Interviewer: A helical proline, flanked by two acidic residues, marks the site on our target, a DUF2267 domain-containing protein from Actinomycetes. The binder is an antibody Fv, numbered sequentially along each chain.

The target is: MNEIVELIRRRACLAESRDAERAAHAVLRTLSERISPEAAASLAVQLPAGLADDLRPGGGRGERFELEDFVGRIAHRADLTDPEAVHRAGVVLAVLGRETVQVADEVWDVLPEPLRHLVAARAA

The starting antibody is: VH: QVQLVQSGAEVKKPGASVKVSCKASGYNFLDDAISWVRQAPGQGLEWMGWIMPVVGMTSYNQKLQGRVTMTTDTSTSTAYMELRSLRSDDTAVYYCARLPISPFDLLDYWGQGTLVTVSS VL: DIVMTQSPDSLAVSLGERATINCKSSQSLAFRGKKKNRLTWYQQKPGQPPKLLIYWASKRYSGVPDRFSGSGSGTDFTLTISSLQAEDVAVYYCQSFHGKFITFGQGTKLEIK

Predicted complex (target, then binder):
């Protein structure tokens, strides 16, 4: 059983583990498009194999996402509305920040500013 | 219980602006979105847009884009809808309604409505 | 973007009889890879805000009487009132949520014959 997926499920108040898994995959795949290969590798070694595979290096160099772009990619990948994607991503990112030893500065650097505030509030 | 209480009726002249408020209570204002819907006399419902207070994200009816701005004040749990460059066909009852994030499909609690009359 | 069309525009039904209201969307309302359809029904009585009846095409909202039911999938949806009561006189609206936009149907006025 994936402990990260179960934490996401509980904190997002989801009935099904598959919905938490889908959200986790969507967030990680989206991050991989902009974080460096080094940041992706650092995060991947701390994740279960099923989630670690999402962190294939993209072409990005740490460019920050615009809010609507980040949210839209996650919503598409997870089959969610944009607002659902905001809250789901907030939970996923907060869980990742608590359950990994270090979250690379590049991961936080690519997040849209309003989402950084949401993630910080949920981590508390 | 969830309540949405709107500001009172307004009479405006063409070309003016109106700003309607919607004070929310009975739930965590940051957890859900607020949608605005208007209804001209004898007409159907027209969706105007929604706003997520938590991140300030909005979506507007493209027909109204350029004339409508939705904002929130999280310290007072209040949503605002401002409609600019008013015309007589903007005369309507304006509703705010809660748009829960899960499921993000429906408007479960509605304000009492605010009549805005635009006449010369 | 999406067009929601209700039929009929109005209808009159005798007390205790079945009322049927149709809603058609210009695009599928199904979620990707799921059977859930993003179609909602509202009831609006004169001088009142709308009230939520049915969501996800067929799920009754809390407190809605069993005589109200919804069906349909994809682009074609139906609201049925199995035994019309006097208090069911209202205008009924379908609503879609597609992408980040909400669209209402034009409404169907239901009267007692």
């Amino acid at each position: 059983m994936n402990e990260i997926v179960e934490l996401i499920r509980r904190r997002a108040c989801l009935a099904e583990s598959r919905d938490a898994e889908r959200a986790a995959h969507a967030v990680l795949r989206t991050l991989s498009e902009r974080i460096s290969p080094e940041a992706a590798a650092s995060l991947a070694v701390q994740l279960p194999a099923g989630l670690a595979d999402d962190l294939r290096p993209g072409g990005g160099r740490g460019e920050r996402f615009e809010l609507e772009d980040f949210v839209g990619r996650i919503a598409h990948r997870a089959d969610l509305t944009d607002p659902e994607a905001v809250h789901r991503a907030g939970v996923v990112l907060a869980v990742l920040g608590r359950e990994t030893v270090q979250v690379a500065d590049e991961v936080w650097d690519v997040l849209p500013e309003p989402l950084r505030h949401l993630v910080a509030a949920r981590a508390a | 219980q969830v309540q949405l209480v709107q500001s009172g009726a307004e009479v405006k002249k063409p070309g003016a602006s109106v700003k309607v408020s919607c004070k929310a209570s009975g739930y965590n204002f940051l957890d859900d979105a607020i949608s605005w819907v208007r209804q001209a006399p004898g007409q159907g419902l027209e969706w105007m847009g929604w706003i997520m207070p938590v991140v300030g994200m909005t979506s507007y009816n493209q027909k109204l884009q350029g004339r409508v701005t939705m904002t929130t004040d999280t310290s007072t749990s209040t949503a605002y809808m401002e409609l600019r460059s008013l015309r007589s066909d903007d005369t309507a009852v304006y509703y705010c309604a809660r748009l829960p994030i899960s499921p993000f499909d429906l408007l479960d609690y509605w304000g009492q409505g605010t009549l805005v009359t635009v006449s010369s | 973007d999406i067009v929601m069309t209700q039929s009929p525009d109005s209808l009159a039904v005798s007390l205790g009889e079945r009322a049927t209201i149709n809603c058609k969307s210009s695009q599928s309302l199904a979620f990707r890879g799921k059977k859930k359809n993003r179609l909602t029904w509202y009831q609006q009585k004169p001088g009142q805000p709308p009230k939520l009846l049915i969501y996800w095409a067929s799920k009754r909202y809390s407190g809605v009487p069993d005589r109200f039911s919804g069906s349909g999938s994809g682009t074609d949806f139906t609201l049925t009132i199995s035994s019309l009561q006097a208090e069911d006189v209202a205008v009924y609206y379908c609503q879609s949520f597609h992408g980040k936009f909400i669209t209402f149907g034009q409404g169907t006025k239901l009267e007692i014959k």

Designer: All structures and binding effects here are computed predictions, not measurements. Each design is built on the template, the best design so far, and compared with it. The starting template has no reliable pose, so its contacts are unknown.

Interviewer: How does heavy-chain Leu30→Glu + Met57→Asn stack up against the template?

Designer: Behind it in predicted binding. Both swaps make hydrophobic side chains polar, but the pose stays uncertain and neither can be blamed alone.

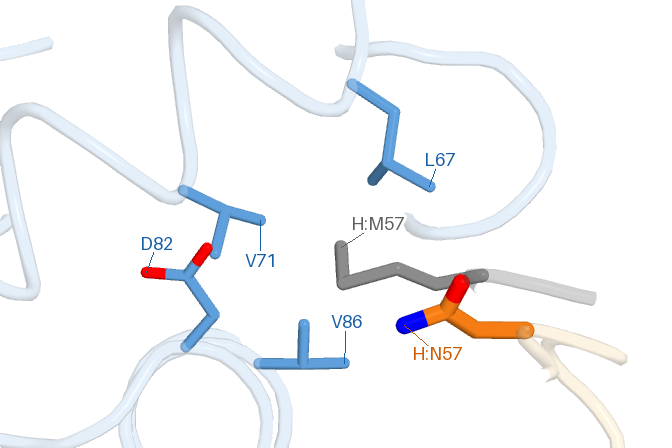
Heavy-chain Met57→Asn with target Leu67, Val71, Asp82 and Val86, showing the old side chain in gray, the new in orange and target residues in blue. The close-ups each come from a single predicted structure, whose polar contacts are dashed; the description keeps to bonds found in a majority of the models.

Interviewer: What is the predicted consequence of heavy-chain Met57→Ile?

Designer: Decline. No dependable pose emerges, but hydrophobicity alone seems insufficient here.

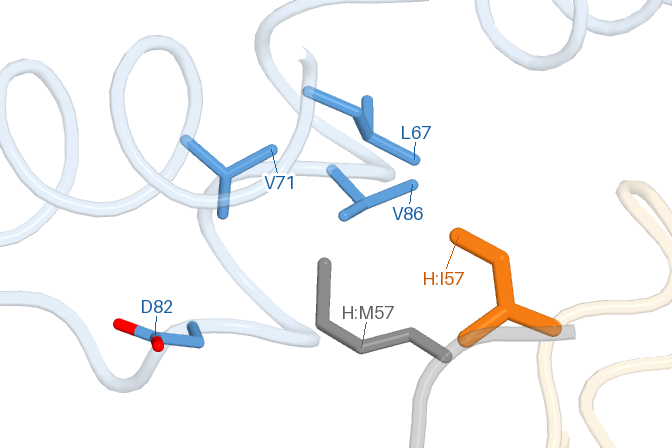
Heavy-chain Met57→Ile with target Leu67, Val71, Asp82 and Val86.

Interviewer: Would heavy-chain Met52→Lys + Ile101→Leu leave binding unaffected?

Designer: No, it is predicted to drop. The interface remains undefined, and the added charge cannot be separated from the altered branching.

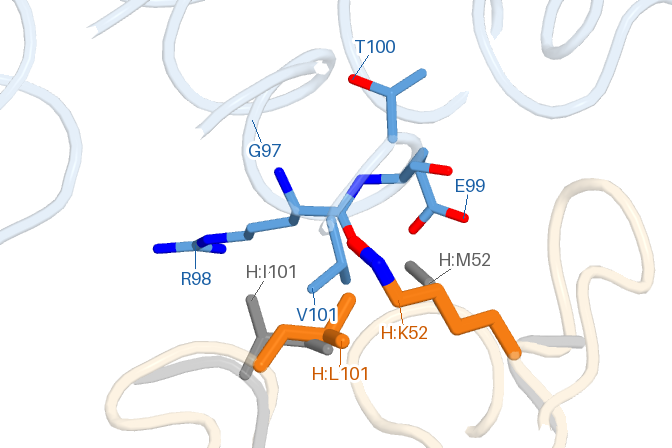
Heavy-chain Met52→Lys + Ile101→Leu with target Gly97 through Val101, the old binder laid onto the new pose.

Interviewer: With heavy-chain Met57→Val, does the antibody become less sticky?

Designer: Yes, in the prediction, again without a settled pose. Since asparagine and isoleucine also feature in poorer designs, methionine's flexible reach may matter.

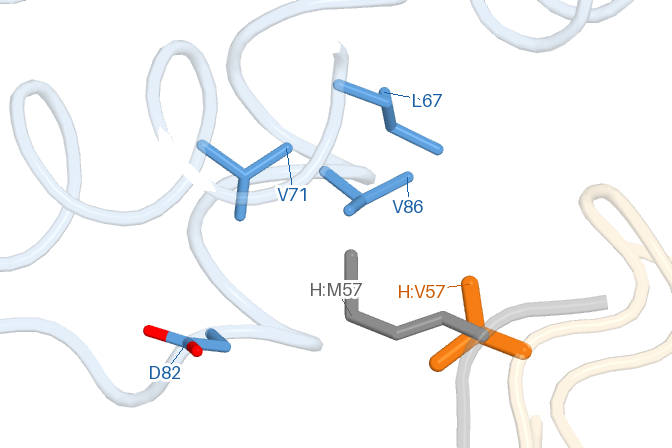
Heavy-chain Met57→Val with target Leu67, Val71, Asp82 and Val86.

Interviewer: Is the effect of heavy-chain Met52→Phe on affinity positive, negative or null?

Designer: Negative, as computed. There are no trustworthy contacts to explain it, and the starting antibody remains the template.

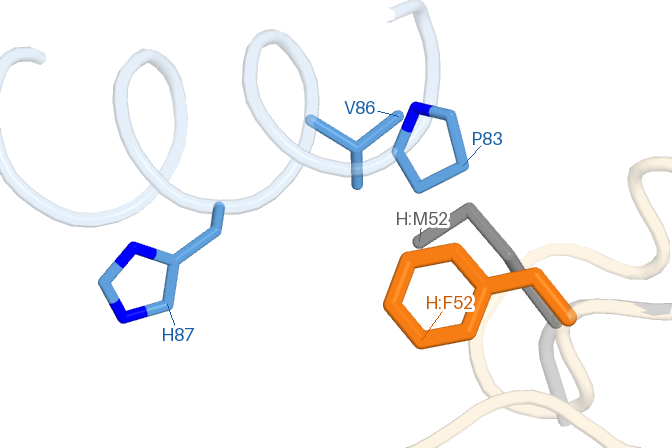
Heavy-chain Met52→Phe with target Pro83, Val86 and His87.

Interviewer: Does light-chain Lys34→His, in CDR-L1, sacrifice binding strength?

Designer: No, predicted strength improves greatly, and this becomes the template. A defined pose appears, with the histidine hydrogen-bonding to target Asp19. Its shorter, stiffer side chain may suit that partner, though one bond hardly explains so large a gain.

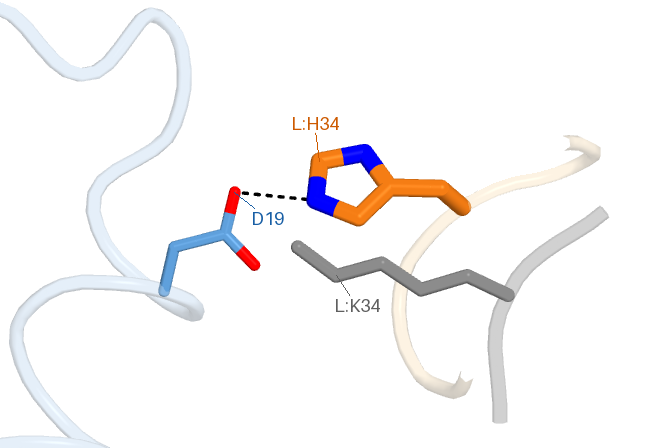
Light-chain Lys34→His with target Asp19, the old binder laid onto the new pose.

Interviewer: Heavy-chain Val55, in CDR-H2, nestles against target Leu67, Val86, Pro114 and Leu118. How does Val55→Ile compare with the template?

Designer: Roughly level in modelled binding. Isoleucine keeps those partners except Leu118, while heavy-chain Met57 loses target Val86. The extra carbon apparently buys nothing, so valine stays.

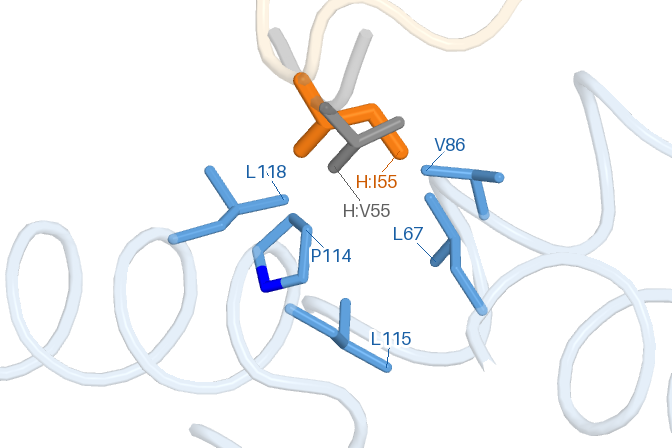
Heavy-chain Val55→Ile with target Leu67, Val86, Pro114 and Leu118.

Interviewer: Light-chain Phe31, in CDR-L1, only grazes target Asp79. What is the predicted effect of Phe31→Asn?

Designer: None. Asparagine hydrogen-bonds to Asp79's side chain and backbone, but heavy-chain Asp105 comes near the like-charged target Glu84. Repulsion or the cost of shedding water may offset the bonds. The template stands.

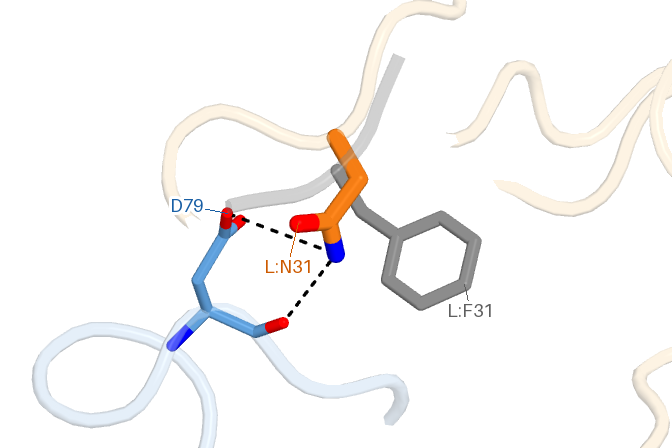
Light-chain Phe31→Asn with target Asp79.

Interviewer: Light-chain Lys100, in CDR-L3, rests against target Asp82. Is it true that Lys100→Glu would leave binding unaffected?

Designer: No, predicted binding drops sharply, and the antibody no longer has a clear pose. Placing a negative charge beside Asp82 probably causes repulsion.

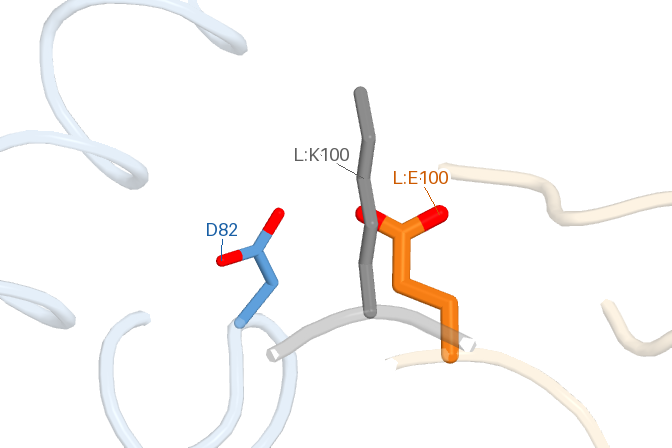
Light-chain Lys100→Glu with target Asp82.

Interviewer: In the same loop, light-chain Phe97 covers target Thr81 and Pro83. Does Phe97→Leu make the antibody less sticky?

Designer: Yes, it is expected to. Leucine keeps only Thr81. Light-chain Arg38 loses target Thr81, light-chain Gly99 loses its backbone bond to target Asp82, and heavy-chain Met57 loses target Glu68. The aromatic ring may brace the surrounding interface.

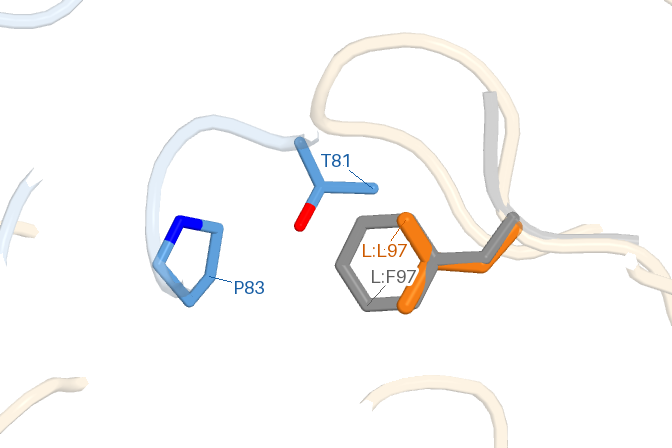
Light-chain Phe97→Leu with target Thr81 and Pro83.

Interviewer: Heavy-chain Phe104, in CDR-H3, lies against target Pro83, Glu84 and His87. Is Phe104→Met positive, negative or null for affinity?

Designer: Positive in the prediction, so it joins the template. Methionine keeps those contacts and adds a hydrogen bond from its backbone to target Thr81, although heavy-chain Asp105 approaches target Glu84. A flexible side chain may let the loop settle better.

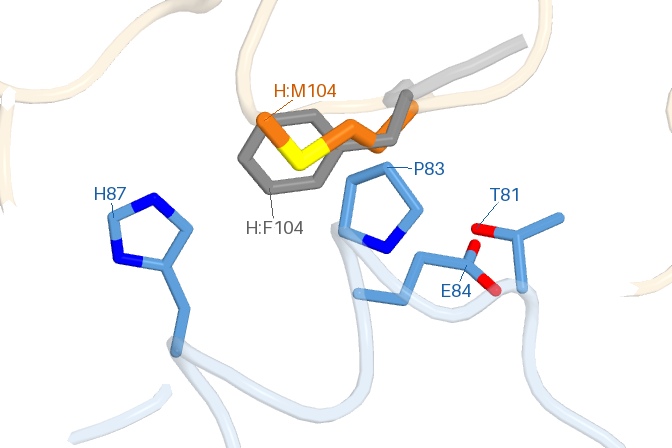
Heavy-chain Phe104→Met with target Thr81, Pro83, Glu84 and His87.

Interviewer: Light-chain Tyr61, in CDR-L2, has no lasting target contact, while light-chain Gly99, in CDR-L3, bonds backbone to backbone with target Asp82. Does Tyr61→Phe + Gly99→Arg sacrifice binding strength?

Designer: No, computed strength improves, and both swaps enter the template. Arginine keeps the backbone bond, forms a salt bridge with Asp82, lies along target Gly72 and Ala75, and hydrogen-bonds to Gly72's backbone. The phenylalanine makes no steady contact.

Elsewhere, light-chain Arg32 and Arg38 gain packing against target Asp19 and Leu80 respectively, light-chain Lys35 nears the like-charged target Arg18, and heavy-chain Met52 loses target His87. Charge pairing is a plausible contributor, but neither swap is tested alone.

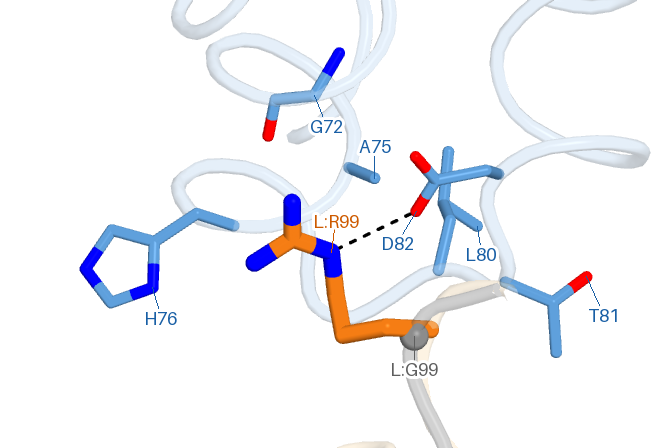
Light-chain Gly99→Arg with target Gly72, Ala75 and Asp82.

Interviewer: Heavy-chain Val55 still meets target Leu67, Val86, Pro114 and Leu118. How does Val55→Trp stack up?

Designer: Far behind the template in predicted binding. Tryptophan trades target Leu67 and Pro114 for Gly90 and Leu115. Heavy-chain Asp31 loses its backbone bond to target His87, and light-chain Arg32 and Arg38 lose their new packing. The bulky ring probably shifts the antibody, outweighing a new salt bridge between light-chain Lys100 and target Glu68.

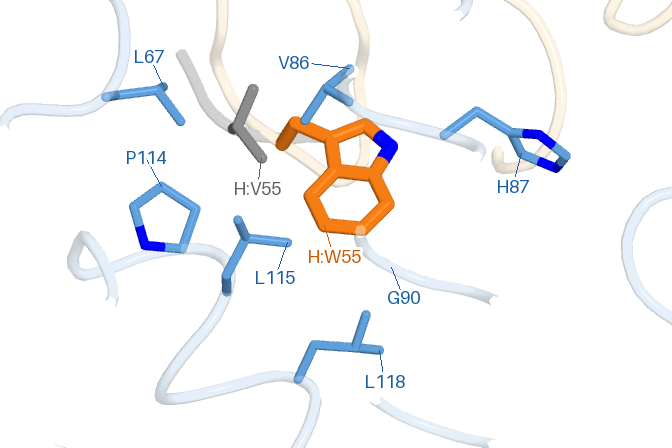
Heavy-chain Val55→Trp with target Leu67, Val86, Gly90, Pro114, Leu115 and Leu118.

Interviewer: Light-chain Phe31 still just brushes target Asp79. What is the predicted effect of Phe31→Ala?

Designer: None. Alanine sits against Asp79, light-chain His34 gains packing and a hydrogen bond with target Arg22, and light-chain Lys100 pairs with target Glu68. Light-chain Lys35 leaves target Arg18, but light-chain Arg32 loses target Asp19, salt bridge included. These changes may cancel, and the template is kept.

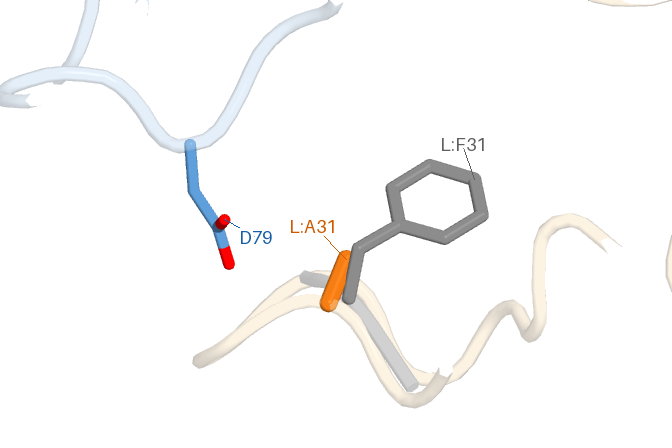
Light-chain Phe31→Ala with target Asp79.

Interviewer: Heavy-chain Met52, in CDR-H2, touches target Pro83 and Val86. Would Met52→Leu leave binding unaffected?

Designer: Yes, essentially, as modelled. Leucine keeps both partners, probably because it is similar in size and hydrophobicity. Other contacts shuffle: heavy-chain Val54 loses target Leu118, for instance, while light-chain Lys100 pairs with target Glu68. Methionine stays.

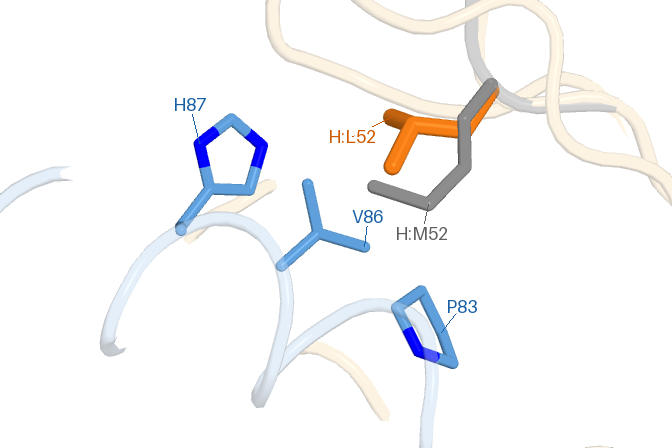
Heavy-chain Met52→Leu with target Pro83, Val86 and His87.

Interviewer: Heavy-chain Asp31, in CDR-H1, hydrogen-bonds through its backbone to target His87. Is the antibody less sticky with Asp31→Ile?

Designer: No, it is predicted to be about equally sticky. Isoleucine keeps the bond and adds packing against His87, so the backbone seems to matter more than the side chain. The swap is not adopted.

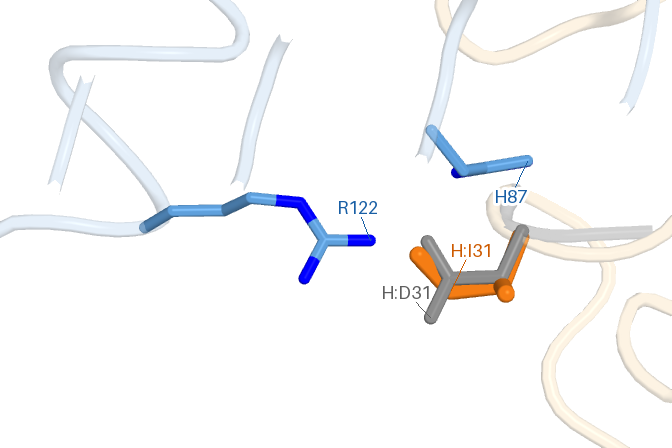
Heavy-chain Asp31→Ile with target His87 and Arg122.

Interviewer: Which design is best overall?

Designer: The one combining heavy-chain Phe104→Met with light-chain Lys34→His + Tyr61→Phe + Gly99→Arg. It is predicted to bind far better than the start, with a well-defined interface.

Its sequence is: VH: QVQLVQSGAEVKKPGASVKVSCKASGYNFLDDAISWVRQAPGQGLEWMGWIMPVVGMTSYNQKLQGRVTMTTDTSTSTAYMELRSLRSDDTAVYYCARLPISPMDLLDYWGQGTLVTVSS VL: DIVMTQSPDSLAVSLGERATINCKSSQSLAFRGHKKNRLTWYQQKPGQPPKLLIYWASKRFSGVPDRFSGSGSGTDFTLTISSLQAEDVAVYYCQSFHRKFITFGQGTKLEIK

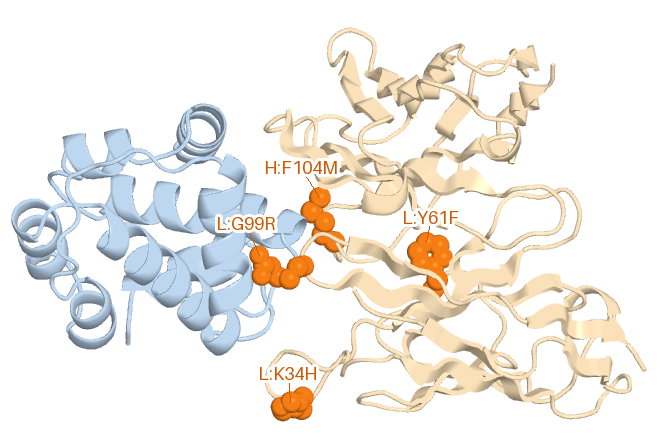
The final complex, with the target pale blue, the binder pale orange and side chains that differ from the start as orange spheres.

Interviewer: What does this target want from a binder?

Designer: The predictions favor hydrophobic cover for target Pro83, supplied by heavy-chain Trp50, Met52, Leu99 and Met104 and light-chain Phe97. Methionine is preferred to phenylalanine at heavy-chain 104, and phenylalanine to leucine at light-chain 97, while heavy-chain 52 accepts methionine or leucine. The patch around target Leu67 and Val86 suits a compact aliphatic residue at heavy-chain 55 and, judging from designs with uncertain poses, methionine at heavy-chain 57.

They also favor positive charges facing the acidic residues around that proline: light-chain Arg99 and Lys100 by target Asp82, and light-chain Arg38 by target Glu84. Histidine is strongly preferred to lysine at light-chain 34, although its bond to target Asp19 does not persist in the final model. Position 31 on either chain tolerates the swaps tried. Above all, the predictions argue against glutamate at light-chain 100 and tryptophan's bulk at heavy-chain 55.